The binder in this study covered a mostly helical surface of the cobalamin biosynthesis protein CbiG from an unclassified Mesorhizobium. Along the main helix of that surface, small alanines lay between charged side chains.

Target sequence: MELGEAMIIAGIGCRRAAGVEEILAAVRATLDHYQVAPERLAALATGSIKTGEPGIIEAAKQLNVPLKLVSSVELTKADNHALSVSERSLELTGVGSLSEAAALGAGGAGARLLGVRLAVGSVTCALAQTDGEISR

The binder was a nanobody (VHH) with this starting sequence: QVQLQESGGGLVQAGGSLRLSCAVSGISASSAIMYWYRQAPGKQRELVAIILRSGKTLYADSAKGRFTISRDNTKNTVYLQMDNLKPEDTAVYYCNAQRGLRSYWGQGTQVTVSS

This is the structural model for those sequences.
């Protein structure tokens, strides 16, 4: 675990089999949009239903951060604090914004979104700021 | 040493077209994910278009149907063709290359669209 204290969690929503480059592009564009230095990225997060998606796994590896899988229960709780709602997301995942809910869920009780998710191709990405400390 | 140099900006009337160029040196443009961003006065920088290493292109909603990103590997240059320009497209346009964990920016080129 990096001791530099991760500050930012990137939540990822995407269709099945989204490509690694699409995911990387979405993450980097979102970090730039919110003027977040890449070094502050602590983790990628997505719903546990995305377990085994090779593009997301490879993107986390290339960004040199862990991938946190957020349970359906935690996604539902986190979705109450999401800023965006998508009918497609609700139909596919049961939450209004998978990317926002995953970022919040992975960030824990004190997490706050930096803003609404961004969509880049078939990928959405949202950023949540944690309470300033890595998960122990 | 990686350098990006944008060119092709200028003043154009609404409805007109411009082609921006981003000359890349120090790396192959095909080895990086290449982006066009723009920033209007007093606003945050916003994504316009992306070309992936594979050649696949992605666009922000504001650019879809009007702008086209492309790459010429023999000239090591990335282009942004902008058609049907609107006053809202007035901004400094920046080229960005992302290779691995490193990000490289050009200095930008001004595009001004008059009504």

Residue numbers run sequentially along each chain and follow no antibody scheme. All structures and changes in binding were computed, and none was measured.

At the start, CDR2 met target Glu21, Glu22 and Ala25, while CDR3 reached target Arg28 and Leu63. Framework residues Tyr37, Arg45 and Trp105 gathered around target Asp32. Each trial mutated the best nanobody so far, called the parent, and was compared with it.

## Trial 1: R53T

In CDR2, Arg53 lay against target Glu21, forming a salt bridge and a backbone hydrogen bond. With R53T, predicted affinity increased, and the variant became the parent.

Thr53 replaced the salt bridge with a hydrogen bond and kept the other contacts. Binder Ser54 lost its backbone hydrogen bond to the same glutamate, but binder Ile33, Tyr35 and Gln44 gained contacts with target Glu21, Ala25 and His33, respectively. The shorter side chain may have let the nanobody settle closer.

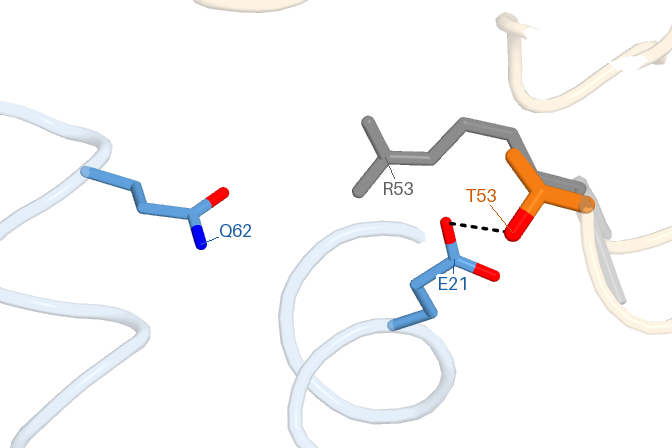
R53T beside target Glu21 and Gln62, with the old side chain gray, the new one orange and target residues blue. Here and below, any dashes link polar atoms that lie close in one sampled model; only those that persist from model to model count as bonds in the text.

## Trial 2: Y35R

Tyr35 of CDR1 rested on target Ala25. Y35R was predicted to be severely damaging and was discarded. The variant could not be placed reliably on the target. A flexible, charged chain probably made a poor cover for alanine's methyl group, especially near the positive target Arg28.

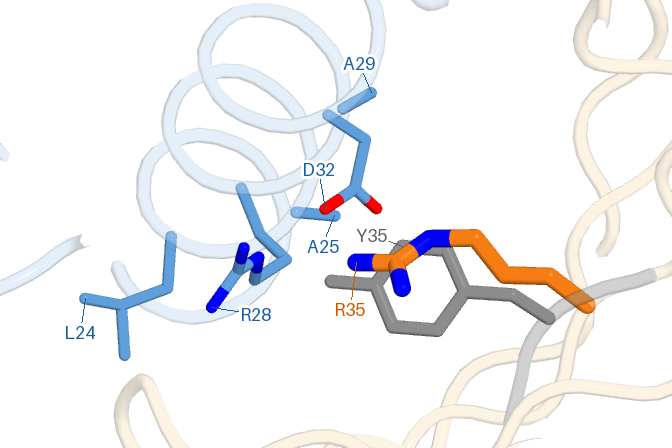
Y35R with target Leu24, Ala25, Arg28, Ala29 and Asp32.

## Trial 3: G100S

Gly100 of CDR3 made a backbone hydrogen bond to target Arg28. The G100S variant was a poorer predicted binder, so glycine stayed. Serine made no lasting target contact, although binder Tyr37 gained a hydrogen bond to target Asp32. Glycine may have allowed a loop shape less accessible to serine.

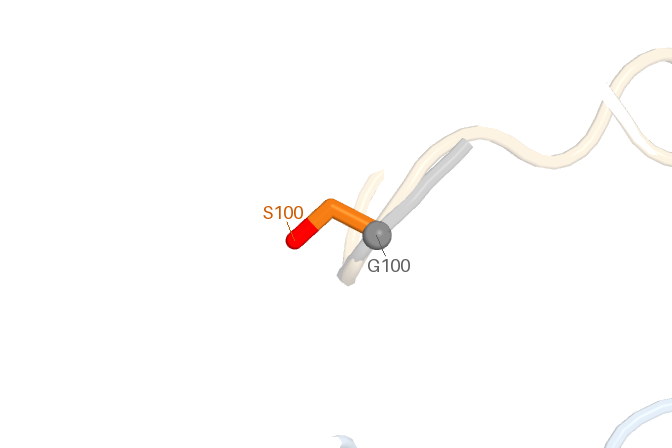
G100S, with no target residue near enough to be drawn.

## Trial 4: Y35F

Y35F removed the hydroxyl from the CDR1 ring lying on target Ala25. The modelled interface improved, and the mutation was carried forward. Phe35 kept the same contact, so the contacts alone did not explain the gain. Possibly the hydroxyl had been partly buried without a good partner.

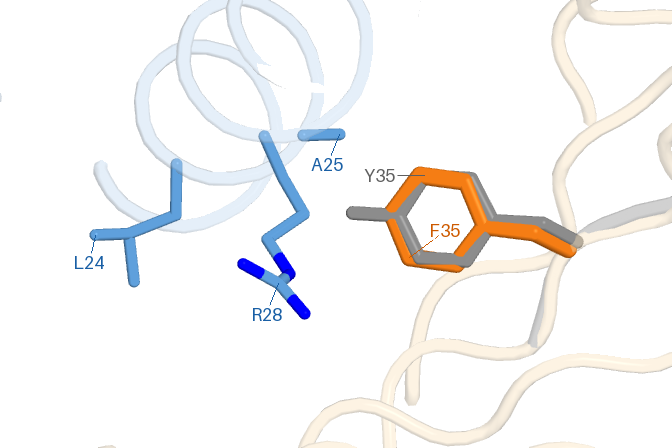
Y35F with target Leu24, Ala25 and Arg28.

## Trial 5: F35I and S54G

Binder Phe35 covered target Ala25, while Ser54 of CDR2 only grazed target Glu21. Together, F35I and S54G were far inferior by the score, and neither was kept.

Neither new residue held a target contact. Binder Tyr37 and Ile50 lost their packing against target Asp32 and Ala25, while binder Leu58 met target Gly121. Loss of the ring may have shifted the nanobody, though the two mutations could not be separated.

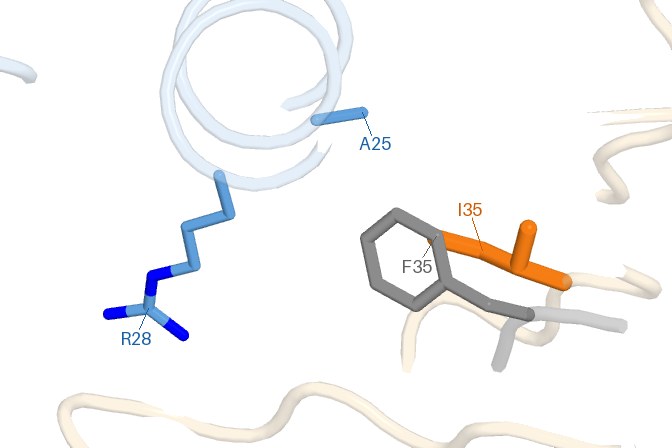
F35I with target Ala25 and Arg28.

## Trial 6: L58D

Leu58 of CDR2 lightly brushed target Glu22, Val120 and Gly121. Predicted affinity decreased sharply with L58D, leaving the parent unchanged.

Asp58 hydrogen-bonded to the backbone of target Gly121, and binder Ile50 reached target Val120. These gains probably could not repay the cost of placing a carboxylate beside a nonpolar valine and a negative glutamate.

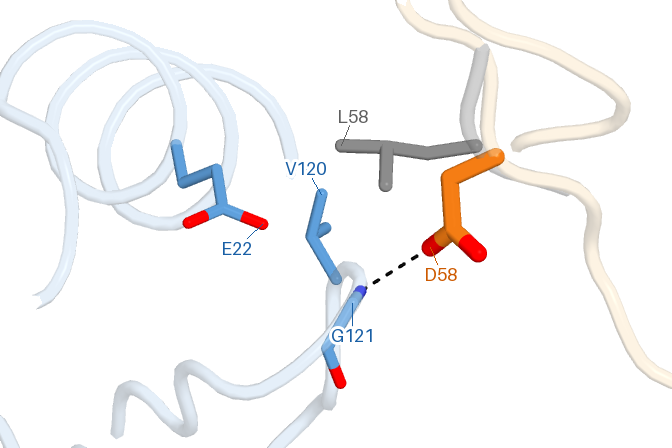
L58D with target Glu22, Val120 and Gly121.

## Trial 7: I33Q and F35G

In CDR1, Ile33 leaned on target Glu21 and Phe35 on target Ala25. With I33Q and F35G, the modelled interface deteriorated greatly, and the pair was dropped.

Gln33 moved onto target Ala25, while Gly35 held no contact. Binder Ile50 left that alanine, and binder Thr53 lost its packing and backbone hydrogen bond with target Glu21. Binder Leu47 and Leu58 reached target Val120, with the former also meeting target Ala29. This suggested a shift away from one end of the helix, attributable to neither mutation alone.

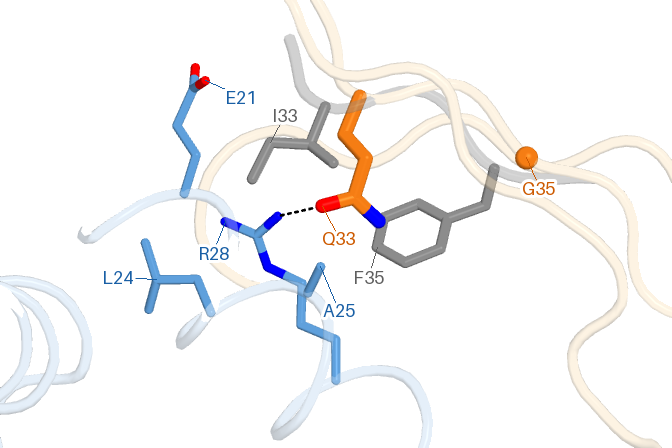
I33Q and F35G with target Glu21, Leu24, Ala25 and Arg28.

## Trial 8: I33Y and S103Y

Binder Ile33 touched target Glu21, whereas Ser103 of CDR3 had no stable target contact. I33Y with S103Y gave a much poorer predicted binder, and the parent stood. No dependable binding arrangement emerged. Either tyrosine might have crowded the interface or disturbed its loop.

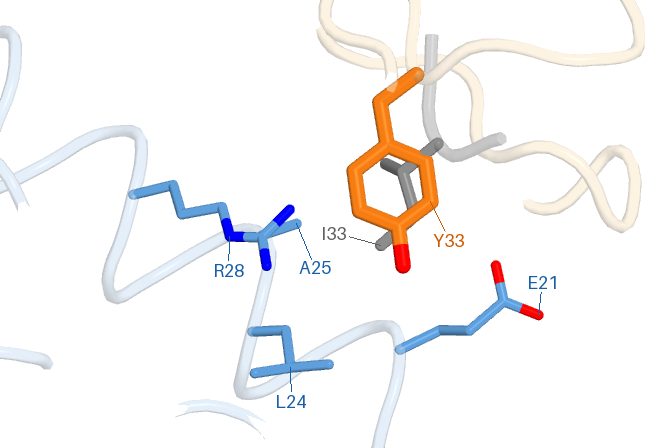
I33Y with target Glu21, Leu24, Ala25 and Arg28.

## Trial 9: I33A and T53R

Binder Ile33 and Thr53 both pressed against target Glu21, and the threonine also hydrogen-bonded to it. The combination of I33A and T53R was inferior by the score and was set aside.

Ala33 lost contact, Arg53 restored the original salt bridge, and binder Ser54 regained its backbone hydrogen bond to the glutamate. As in trial 1, close packing around this residue seemed to matter more than pairing its charge, although either mutation could have contributed.

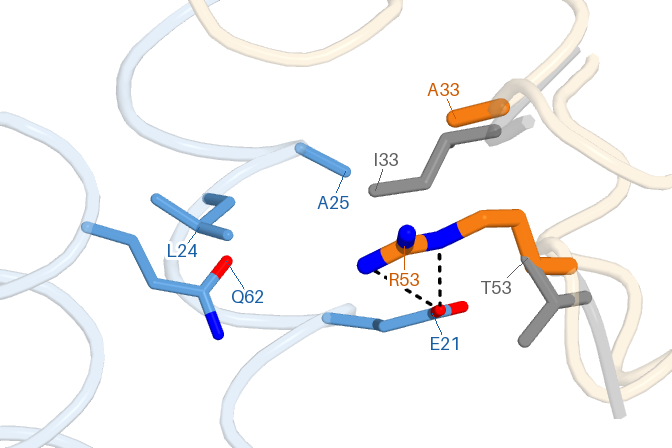
T53R and I33A with target Glu21, Leu24, Ala25 and Gln62.

## Trial 10: L58A and S103D

Binder Leu58 skimmed target Glu22, Val120 and Gly121, and binder Ser103 had no consistent partner on the target. L58A plus S103D was predicted to be highly damaging and was not retained. The complex was too uncertain for its contacts to be read. Lost nonpolar surface, added negative charge or both may have been responsible.

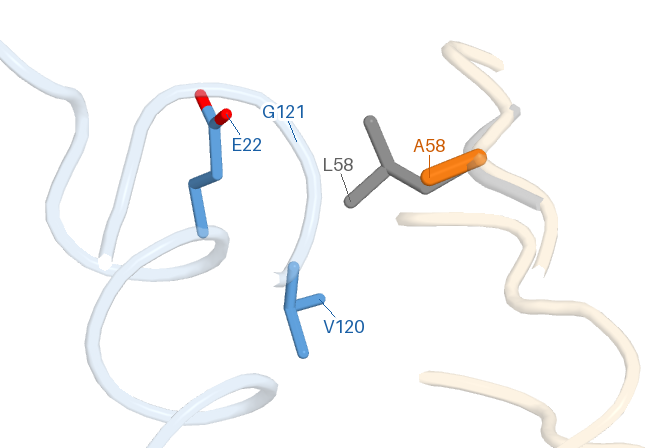
L58A, laid onto the parent's pose, with target Glu22, Val120 and Gly121.

## Trial 11: I33Y

I33Y alone replaced the CDR1 isoleucine resting on target Glu21. Predicted affinity decreased steeply, so isoleucine remained. Again the nanobody had no reliable placement. This mutation was thus enough to produce a loss like that of trial 8, perhaps because the ring and its hydroxyl did not fit.

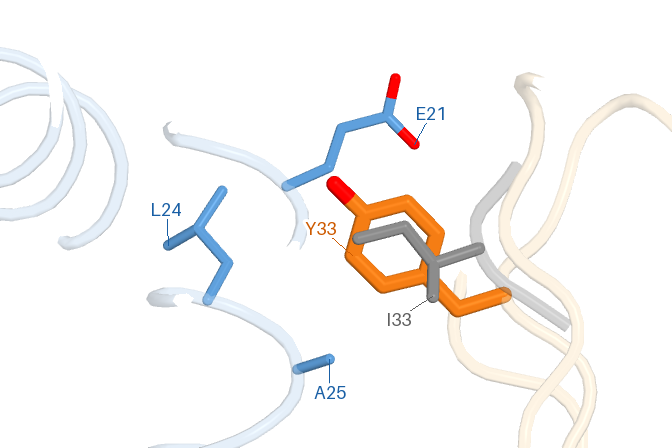
I33Y with target Glu21, Leu24 and Ala25.

## Trial 12: F35L

F35L exchanged the binder's ring over target Ala25 for a branched aliphatic chain. The variant was far inferior by the score and was rejected.

Leu35 made no persistent contact, binder Ile50 left target Ala25, and binder Arg45 lost its salt bridge to target Asp32. New contacts with target His33, Val120 and Gly121 did not compensate. Hydrophobicity alone appeared insufficient here without the reach and flat face of a ring.

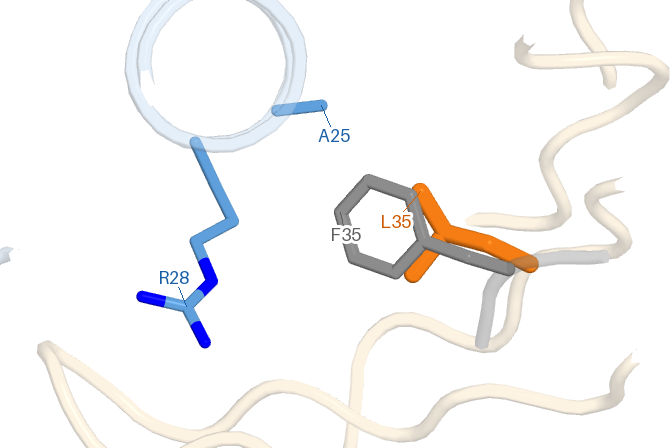
F35L with target Ala25 and Arg28.

## Trial 13: I33V

I33V trimmed one carbon from the CDR1 side chain touching target Glu21. The modelled interface deteriorated, and the parent was retained. Val33 still met the glutamate, and binder Leu47 gained target Val120, so the contacts offered no clear explanation. Valine may simply have filled the space less well.

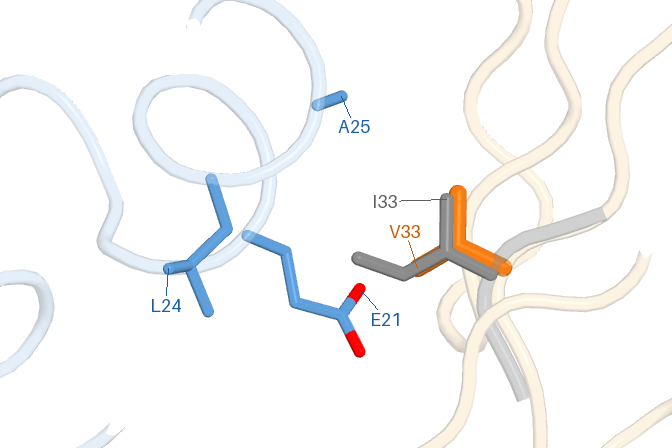
I33V with target Glu21, Leu24 and Ala25.

## Trial 14: S54N and L58I

In CDR2, Ser54 made glancing contact with target Glu21, as did Leu58 with target Glu22, Val120 and Gly121. S54N with L58I was predicted to be advantageous, and both entered the parent.

Asn54 remained marginal, but Ile58 and framework Leu47 now packed against target Val120. Better nonpolar packing was a plausible cause, although neither mutation was tested alone.

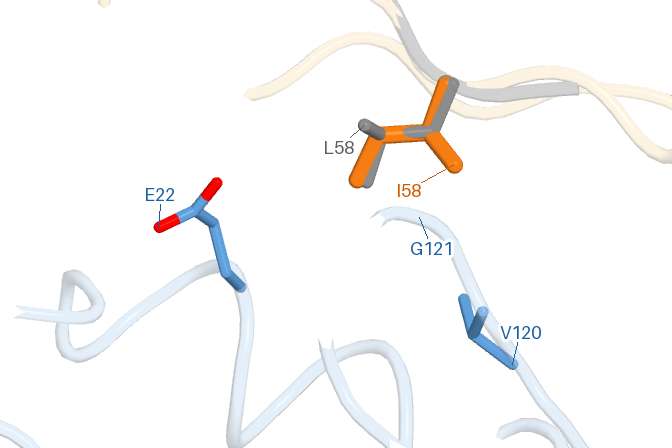
L58I with target Glu22, Val120 and Gly121.

## Trial 15: I33F

In the new parent, Ile33 still lay on target Glu21. I33F produced a poorer predicted binder and was not adopted.

Phe33 touched target Glu21, Leu24 and Ala25, and binder Asn54 engaged the glutamate. However, binder Ile50 and Thr53 lost their packing against target Ala25 and Glu21, and binder Gln98 lost a hydrogen bond to target Arg28. The ring apparently made its contacts at its neighbours' expense.

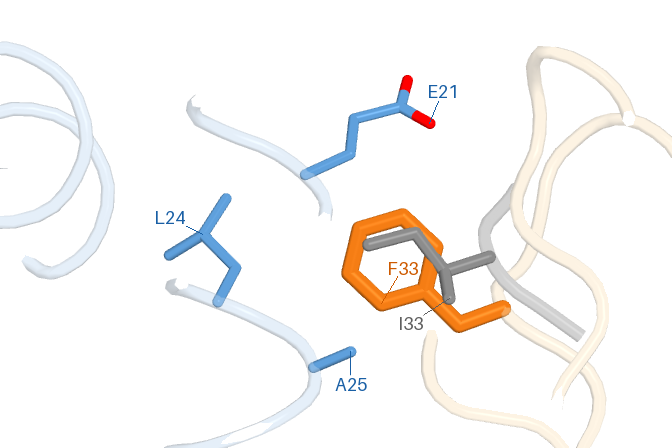
I33F with target Glu21, Leu24 and Ala25.

## What the predictions favored

The best design came from trial 14 and carried Y35F, R53T, S54N and L58I. It was a far better predicted binder than the starting nanobody, with a confidently modelled interface.

Final sequence: QVQLQESGGGLVQAGGSLRLSCAVSGISASSAIMFWYRQAPGKQRELVAIILTNGKTIYADSAKGRFTISRDNTKNTVYLQMDNLKPEDTAVYYCNAQRGLRSYWGQGTQVTVSS

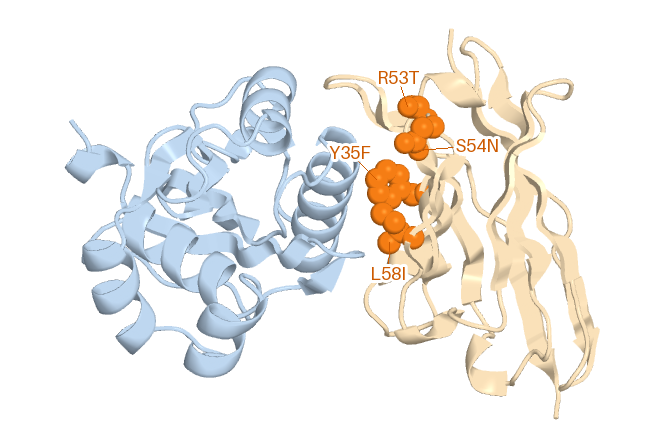
The final complex, with the target pale blue, the binder pale orange and side chains that differ from the start as orange spheres.

The predictions favored an aromatic ring at binder position 35, preferably phenylalanine, covering target Ala25 alongside binder Ile50. Around target Glu21, they favored isoleucine at binder position 33 and a small hydrogen-bonding threonine at 53. Near target Val120, they preferred nonpolar binder Ile58, tested together with Asn54. Glycine outperformed serine at binder position 100.

The modelled interface also rested on positions never varied: binder Tyr37, Arg45 and Trp105 around target Asp32, and binder Lys56, Gln98 and Leu101 against target Glu22, Arg28 and Leu63, respectively. In the binder, the predictions argued against removing the ring at 35, shrinking Ile33 or making it aromatic, and putting a negative charge at 58, even when such changes brought new contacts.